The target is a ketoreductase (KR) domain-containing protein from Sclerotiniaceae.

Target sequence (residues cited without a prefix): MPFPYKTVLVVGATSGIGLALTEKMLSEGVTKITALGRRQDKLDDLQKKHGDSKVSTVKFDITNLEGIPKMVEGVLKSHPSLDCAFLNSGKQ

Starting antibody Fv (heavy chain H: and light chain L:, each numbered sequentially): VH: QVQLVQSGAEVKKPGSSVKVSCKAFGGSVNNIAFSWVRQAPGQGLEWMGRIIPIFGVANYAQKFQGRVTLIADKSTNTAYMELSSLRSEDTAVYYCAGRGLGPWAPGKGIWGQGTMVTVSS VL: DIQMTQSPSSLSASVGDRVTITCRASQGYDYPLAWYQQKPEKAPKSLIYAASNLQSGVPSRFSGSGSGTDFTLTISSLQPEDFATYYCQQYSLSFSTFGGGTKVEIK

A model of the two together, with the target as the first chain:
């Protein structure tokens, strides 16, 4: 089946399972990925590879628990059609 | 399989508040985005708002902004909807509906059984 | 602020009929769309997510199509248990809007 989501927030998008899933979703025709991670250089590499029409980036350290609500509110405001969020920590 | 169980029916006077609970079984509230939806007698479904407990964010339909508060409590694995300043037109069945957050659970939409709230003098 | 216009508001059909219900969004955003079935005094039941994906356990006679502003739910051969009210919902992590519903009744 084609990937059913249009726009996706990926937490931990720049390495490991998060990167692999980001690349897979892009290859399956997702409209746009919002890639969240703490390494700006890795986020820039991802955006350069796929283009800014397909990838937007958010530099954020998810261990900053107090900052998460404001960061997520900003992402949802900037990307109101987001319909999925992938959490690389394996949590559901 | 995740299951949502809501608190029982309530009868309220105008001007008061109601708090409806939605307890999750078989999954953590932190893996679920909860919507609250109401349905007045003989009417359609009306979205009130959504909370994403793991992120600590809630968003409300403009109609309910200022009157509705959505809360989640991980220790009891329960989501809550509080509606204040009740009026007779708030008489409705209130549903919680959950959807899994990640790409692993697409279309995993589950509904609580509904809670009737009657607002009358 | 997206409004969903669902049509028809009601229809009468016989067992075996092909039934088509439409839902139109007021704006051309590519928000995902879901379809629900609701029987009297019951909670809604999910049928379709992301416009065309069948929910687990839903019979294959149900199908969804469409993109942009125009979406369709089709029941290829109506069964007795399909007499119910159907709703579309445009959803995202930010907000959601339901259509007004379509009541499918026995002719």
């Amino acid at each position: 089946m084609p990937f059913p989501y249009k726009t996706v927030l990926v937490v931990g998008a720049t390495s490991g399972i998060g990167l692999a899933l980001t690349e897979k979703m892009l290859s399956e025709g997702v409209t746009k990925i919002t890639a969240l991670g703490r390494r700006q250089d890795k986020l820039d590499d991802l955006q350069k590879k796929h283009g800014d029409s397909k990838v937007s980036t958010v530099k954020f350290d998810i261990t900053n628990l107090e900052g998460i609500p404001k960061m997520v509110e900003g992402v949802l405001k900037s990307h109101p059609s987001l319909d999925c969020a992938f959490l690389n920590s394996g949590k559901q | 399989q995740v299951q949502l169980v809501q608190s029982g029916a309530e009868v309220k006077k105008p001007g008061s508040s109601v708090k409806v609970s939605c307890k999750a079984f078989g999954g953590s509230v932190n893996n679920i985005a909860f919507s609250w939806v109401r349905q007045a007698p003989g009417q359609g479904l009306e979205w009130m708002g959504r909370i994403i407990p793991i992120f600590g964010v809630a968003n409300y339909a403009q109609k309910f902004q200022g009157r509705v508060t959505l809360i989640a409590d991980k220790s009891t694995n329960t989501a809550y909807m509080e509606l204040s300043s009740l009026r007779s037109e708030d008489t409705a069945v209130y549903y919680c509906a959950g959807r899994g957050l990640g790409p692993w659970a697409p279309g995993k939409g589950i509904w609580g059984q509904g809670t009737m709230v009657t607002v009358s003098s | 602020d997206i409004q969903m216009t669902q049509s028809p508001s009601s229809l009468s059909a016989s067992v075996g009929d092909r039934v088509t219900i439409t839902c139109r969004a007021s704006q051309g955003y590519d928000y995902p769309l879901a379809w629900y079935q609701q029987k009297p005094e019951k909670a809604p039941k999910s049928l379709i997510y992301a416009a065309s994906n069948l929910q687990s356990g839903v019979p294959s006679r149900f199908s969804g199509s469409g993109s942009g502003t125009d979406f369709t739910l089709t029941i290829s051969s109506l069964q007795p248990e399909d007499f119910a009210t159907y709703y579309c919902q445009q959803y995202s992590l930010s907000f959601s809007t339901f259509g007004g519903g379509t009541k499918v009744e026995i002719k």

All structures and binding changes here are a computational model's predictions, not observations.

Problem: In CDR-L2, L:Asn53 only grazes Met1 and Pro4. What does L:N53Y do to predicted affinity?

Solution: It raises it, and this design becomes the baseline. L:Tyr53 rests against Pro2 and Pro4 and hydrogen-bonds to the Pro2 backbone. The ring probably supplies reach and a flat face that suits prolines.

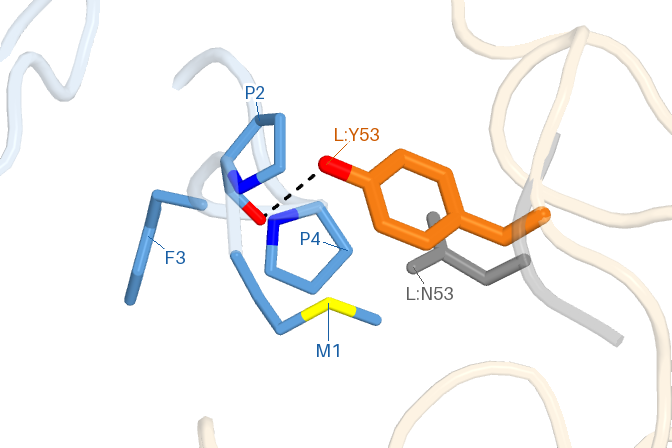
L:N53Y beside Met1, Pro2 and Pro4, with the old side chain gray, the new one orange and the target blue. Dashes in these pictures mark polar contacts in a single prediction; the text counts only contacts that most of the models share.

Problem: H:Ile52 in CDR-H2 brushes Leu76. L:Leu93 in CDR-L3 lies against Leu82, Asp83 and Cys84, sharing a backbone hydrogen bond with Leu82. True or false: with H:I52N and L:L93I, predicted binding falls below the baseline's.

Solution: True, by a wide margin, so both are dropped. The model finds no reliable binding position. Branching close to the backbone may disturb the pairing with Leu82, or asparagine may suit the space near Leu76 poorly; the two effects cannot be separated.

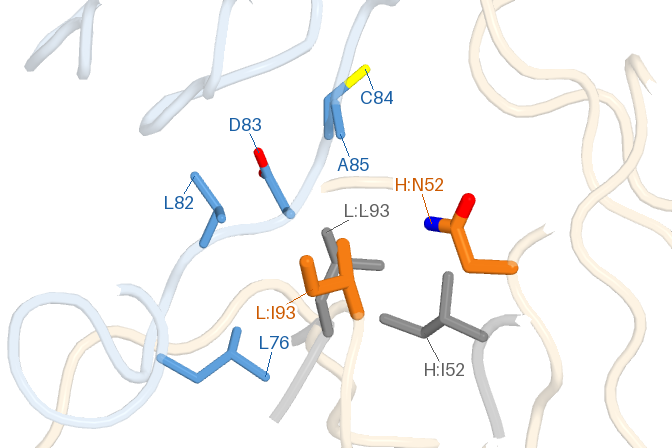
L:L93I and H:I52N, with Leu76, Leu82, Asp83 and Cys84.

Problem: H:Val57 in CDR-H2 sits against Pro69, Val72 and Glu73 on a target helix. Can H:V57M be regarded as beneficial in the model?

Solution: No, it is predicted to be highly detrimental, and valine stays. The complex can no longer be modelled with confidence. Perhaps the long, flexible methionine cannot fit where compact valine does.

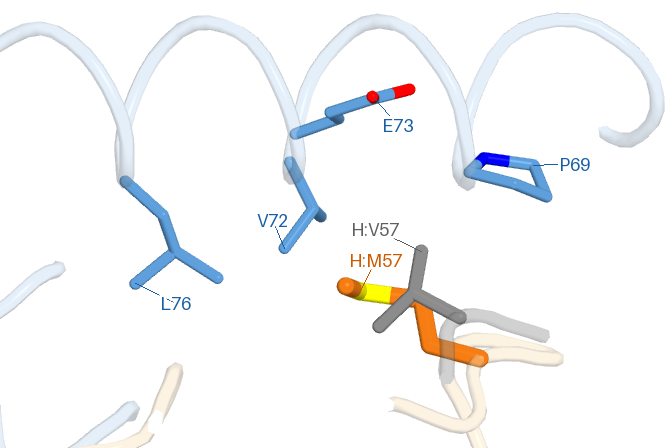
H:V57M, with Pro69, Val72 and Glu73.

Problem: H:Ala58 in CDR-H2 makes no lasting target contact, while H:Trp104 in CDR-H3 leans on Lys24. Do H:A58T and H:W104F tend to improve or spoil predicted binding?

Solution: They improve it, and both join the baseline. H:Phe104 meets Phe86, while H:Thr58 stays off the target. The smaller ring may settle better on this hydrophobic surface, though neither substitution is tried alone.

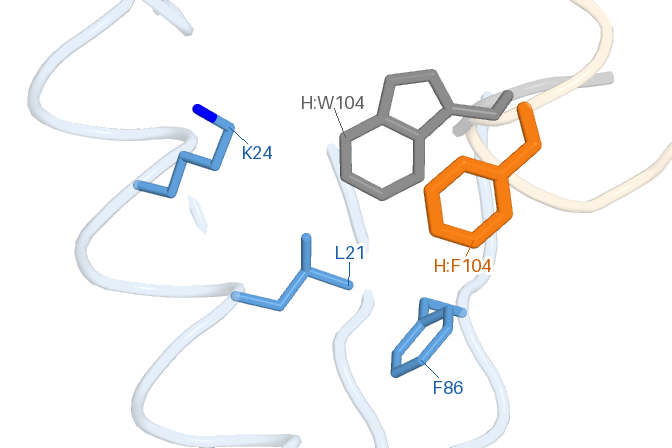
H:W104F, with Leu21, Lys24 and Phe86.

Problem: H:Pro106 in CDR-H3 contacts Pro4 and Tyr5, L:Pro32 in CDR-L1 contacts Asp83, and L:Tyr53 holds Pro2 and Pro4. Would H:P106A, L:P32R and L:Y53N together be predicted to mature affinity?

Solution: No, predicted affinity erodes sharply, and the baseline stands. H:Ala106 hydrogen-bonds to Tyr5 through its backbone. L:Arg32 bonds to the Pro4 backbone and forms a salt bridge with Asp83, but approaches the positive Lys6. L:Asn53 hardly reaches Pro2, and both the L:Asp30 salt bridge to Lys6 and the H:Phe104 contact with Phe86 vanish. Repulsion and lost packing plausibly outweigh the new bonds.

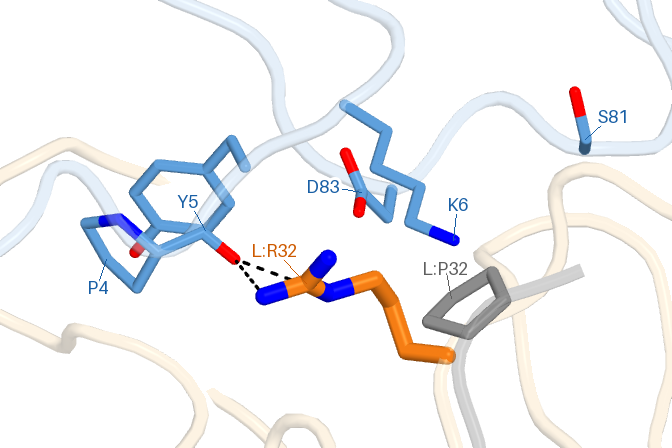
L:P32R, with Pro4, Lys6 and Asp83.

Problem: L:Pro32 rests on Asp83. Tell me what L:P32R alone does to predicted affinity.

Solution: It lowers it, so proline stays. L:Arg32 bridges to Asp83 but again crowds Lys6. In this arrangement, the neighbouring like charge probably costs more than the salt bridge earns.

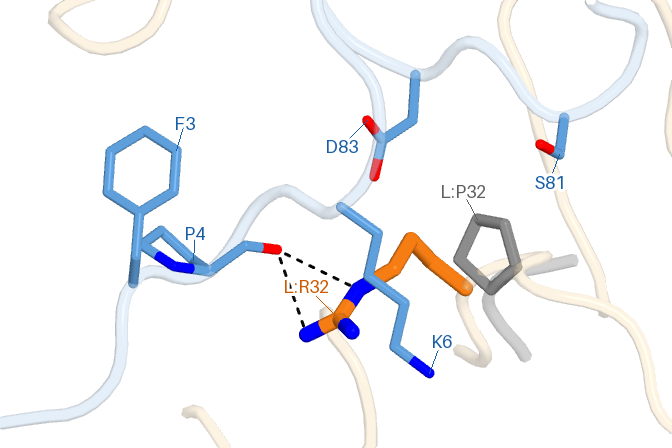
L:P32R, with Lys6, Ser81 and Asp83.

Problem: H:Pro103 in CDR-H3 touches Cys84 and Phe86, L:Ala50 in CDR-L2 touches Pro4, and L:Tyr53 holds Pro2 and Pro4. L:Ser94 in CDR-L3 hydrogen-bonds to the backbones of Leu76 and Pro80. True or false: H:P103F, L:A50H, L:Y53L and L:S94T together weaken predicted binding.

Solution: True, greatly, and none is kept. H:Phe103 reaches Leu21 and Phe86, and L:His50 bonds to Asp83 and the Pro4 backbone. However, L:Leu53 only skims the prolines, L:Thr94 loses the Leu76 bond, and H:Gly102 replaces H:Leu101 in backbone pairing with Ala85. That shift suggests a displaced CDR-H3, but no single substitution can be blamed.

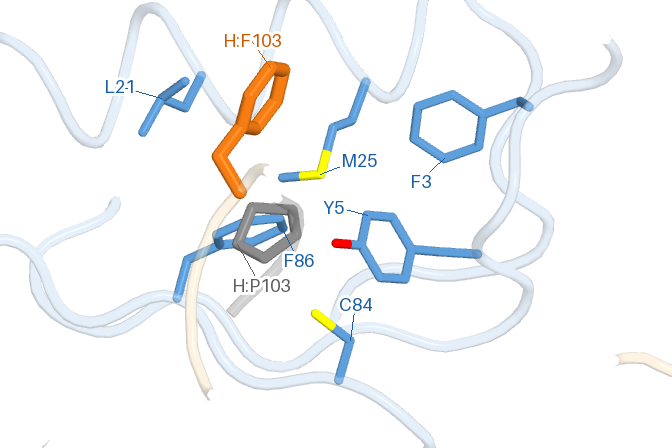
H:P103F, with Leu21, Cys84 and Phe86.

Problem: H:Thr58 is off the target, H:Pro106 contacts Pro4 and Tyr5, L:Asp30 in CDR-L1 forms a salt bridge with Lys6, and L:Tyr53 holds Pro2 and Pro4. Does the model find H:T58S, H:P106A, L:D30E and L:Y53N beneficial together?

Solution: No, they are predicted to be detrimental and are discarded. H:Ala106 bonds to Tyr5 through its backbone, but L:Glu30 merely brushes Lys6 and Ser81, and neither H:Ser58 nor L:Asn53 engages the target. Losing both the salt bridge and the tyrosine's packing probably loosens the hold on the target's N-terminal segment.

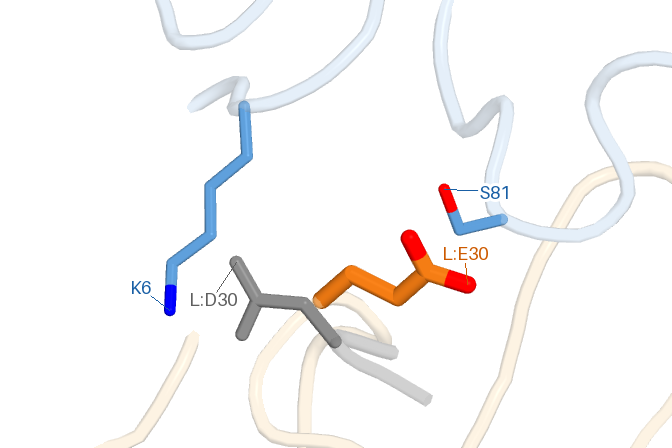
L:D30E, with Lys6 and Ser81.

Problem: L:Ser94 touches Pro80 and bonds to the backbones of Leu76 and Pro80. Is L:S94F expected to improve or spoil binding?

Solution: It is expected to spoil it badly, so serine stays. L:Phe94 lies against Leu76, Lys77 and Pro80 but cannot replace the hydroxyl's bonds. The exposed backbone at this helix end apparently favors a small polar partner.

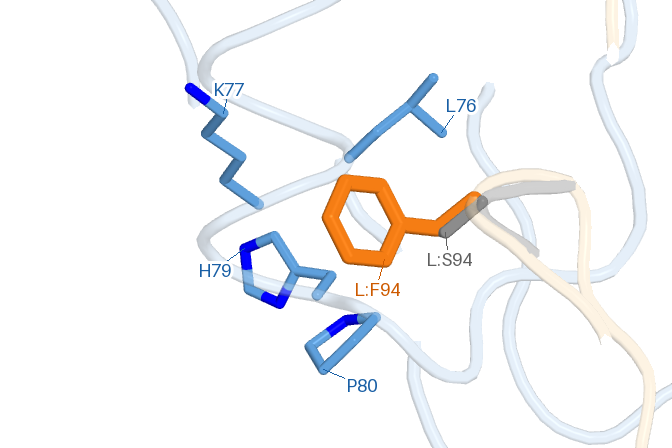
L:S94F, with Leu76, Lys77 and Pro80.

Problem: H:Pro106 lies on Pro4 and Tyr5, and L:Pro32 on Asp83. Would H:P106A with L:P32R count as affinity-maturing in the model?

Solution: No, predicted affinity erodes, and the baseline holds. H:Ala106 bonds to Tyr5 and L:Arg32 bridges to Asp83, but the arginine remains near Lys6, and H:Phe104 leaves Phe86. The alanine does not seem to relieve the charge conflict.

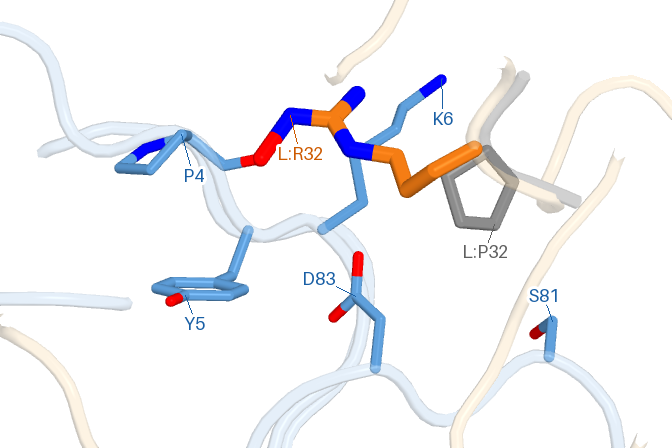
L:P32R, with Tyr5, Lys6 and Asp83.

Problem: In CDR-L1, L:Tyr29 has no stable target contact, L:Asp30 pairs with Lys6, and L:Pro32 touches Asp83. What do L:Y29I, L:D30E and L:P32R do to predicted affinity?

Solution: They raise it, and all three enter the baseline. L:Ile29 stays off the target and L:Glu30 just skims Ser81. L:Arg32 now lies against Ser81 and Asp83 and bonds to the Ser81 backbone, clear of Lys6. H:Pro103 gains a backbone bond to Lys6, and H:Phe55 reaches Val11. Since arginine alone fares worse, its altered neighbours probably let the loop place it differently.

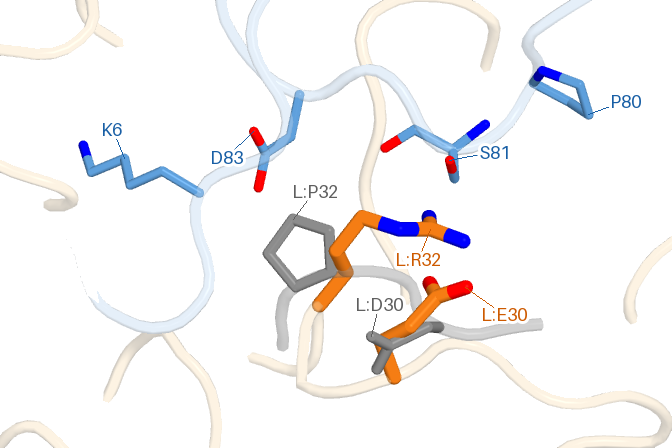
L:P32R and L:D30E, with Lys6, Ser81 and Asp83.

Problem: L:Tyr53 now rests on Pro4 and Tyr5. True or false: with L:Y53N, the binder is predicted to bind less well than the baseline.

Solution: True, so tyrosine stays. L:Asn53 makes no lasting contact, and H:Ala105 loses its backbone bond to Lys6, although H:Phe104 regains Phe86. The ring probably helps steady the target's N-terminal segment here.

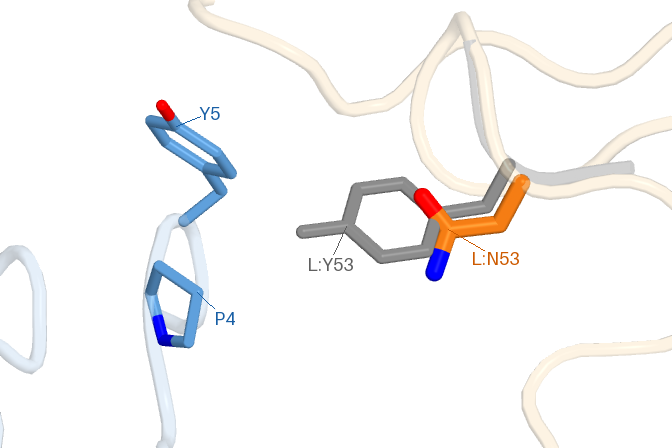
L:Y53N, with Pro4 and Tyr5.

Problem: L:Tyr53 contacts Pro4 and Tyr5, while H:Pro106 and CDR-L3's L:Ser96 have no steady hold on the target. Can H:P106A, L:Y53N and L:S96A be regarded as beneficial in the model?

Solution: No, they are predicted to be very detrimental and are set aside. None of the new residues engages the target. H:Val57 loses Glu73, H:Leu101 loses its packing against Ala85, and H:Pro103 loses its Lys6 bond. The drop exceeds that for L:Y53N alone, suggesting an indirect effect of one or both alanines on loop shape.

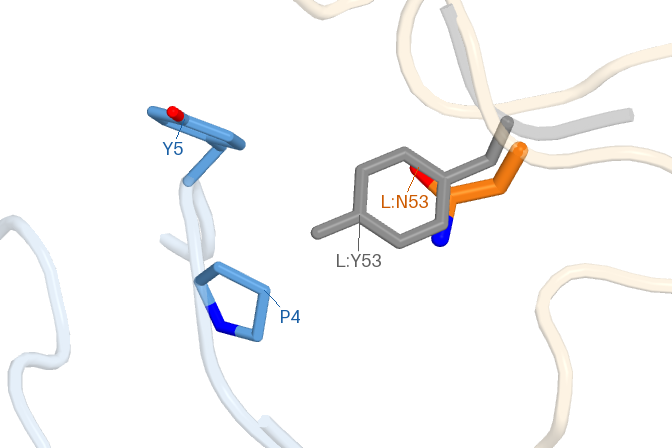
L:Y53N, with Pro4 and Tyr5.

Problem: H:Val29 in CDR-H1 and H:Pro106 are off the target, H:Phe104 touches Phe3 and Leu21, and L:Tyr53 touches Pro4 and Tyr5. Do H:V29I, H:F104Y, H:P106A and L:Y53N tend to improve or spoil predicted binding?

Solution: They improve it, and all four pass into the baseline. H:Tyr104 keeps Phe3 and Leu21, adds Met25 and Glu28, and hydrogen-bonds to Lys24 and Glu28. H:Ile29 and H:Ala106 make no steady contact, and L:Asn53 only brushes Pro4. A hydroxyl reaching the polar rim of a hydrophobic patch is a plausible source of the gain, but it is not tested alone.

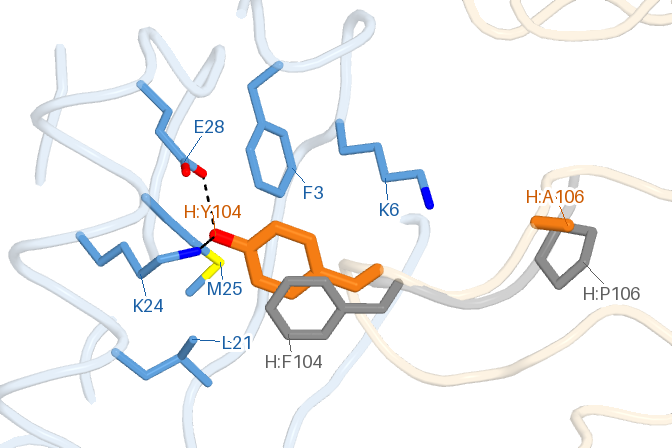
H:F104Y and H:P106A, with Phe3, Leu21, Lys24, Met25 and Glu28.

Problem: H:Leu101 in CDR-H3 lies against Ala85, and their backbones share a hydrogen bond. Would H:L101G be predicted to mature affinity?

Solution: No, predicted affinity erodes severely, and leucine stays. No dependable binding position emerges. Glycine removes the side chain and adds flexibility, which probably undermines pairing with the target strand.

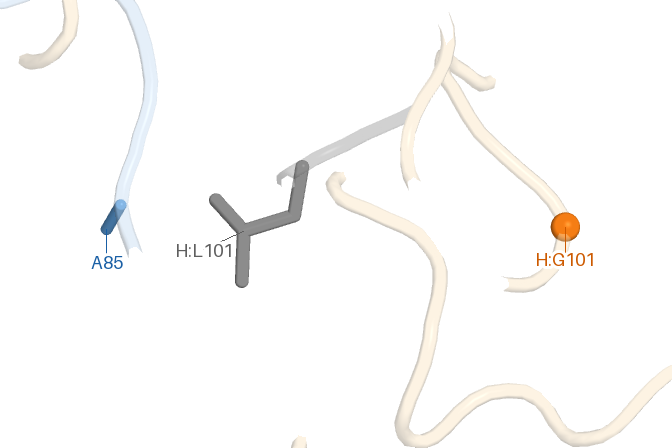
H:L101G beside Ala85, with the variant laid onto the earlier design's pose.

The best design overall carries H:V29I, H:A58T, H:W104Y, H:P106A, L:Y29I, L:D30E and L:P32R. It has a confidently modelled interface and is predicted to bind far better than the starting antibody.

Final sequence: VH: QVQLVQSGAEVKKPGSSVKVSCKAFGGSINNIAFSWVRQAPGQGLEWMGRIIPIFGVTNYAQKFQGRVTLIADKSTNTAYMELSSLRSEDTAVYYCAGRGLGPYAAGKGIWGQGTMVTVSS VL: DIQMTQSPSSLSASVGDRVTITCRASQGIEYRLAWYQQKPEKAPKSLIYAASNLQSGVPSRFSGSGSGTDFTLTISSLQPEDFATYYCQQYSLSFSTFGGGTKVEIK

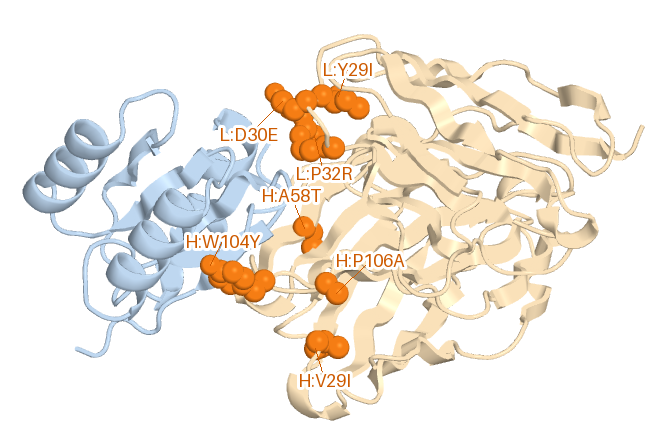
The whole final complex, with the target pale blue, the binder pale orange and side chains that differ from the start as orange spheres.

The predictions favor a binder that pairs with the target's backbone and covers the hydrophobic surface alongside. H:Leu101 pairs with Ala85 and L:Leu93 with Leu82, while the backbones of H:Pro103 and H:Ala105 bond to Lys6. Hydrophobic H:Ile54 and H:Phe55 cover Leu87, with the phenylalanine extending to Val11 and Val72, and compact H:Val57 suits the adjoining helix. At H:104, the best design has an aromatic ring for Phe3, Leu21 and Met25, tipped with a hydroxyl for Lys24 and Glu28. Small hydroxyl side chains at L:92 and L:94 suit the backbone of Pro80 and Leu76.

Other preferences depend on context. Arginine at L:32 appears favorable only alongside the other CDR-L1 substitutions, where it faces Ser81 and Asp83. Tyrosine at L:53 beats asparagine in direct comparisons, although the best design does without it. The predictions argue against methionine at H:57, glycine at H:101, a bulky ring at L:94, and a positive charge crowding Lys6.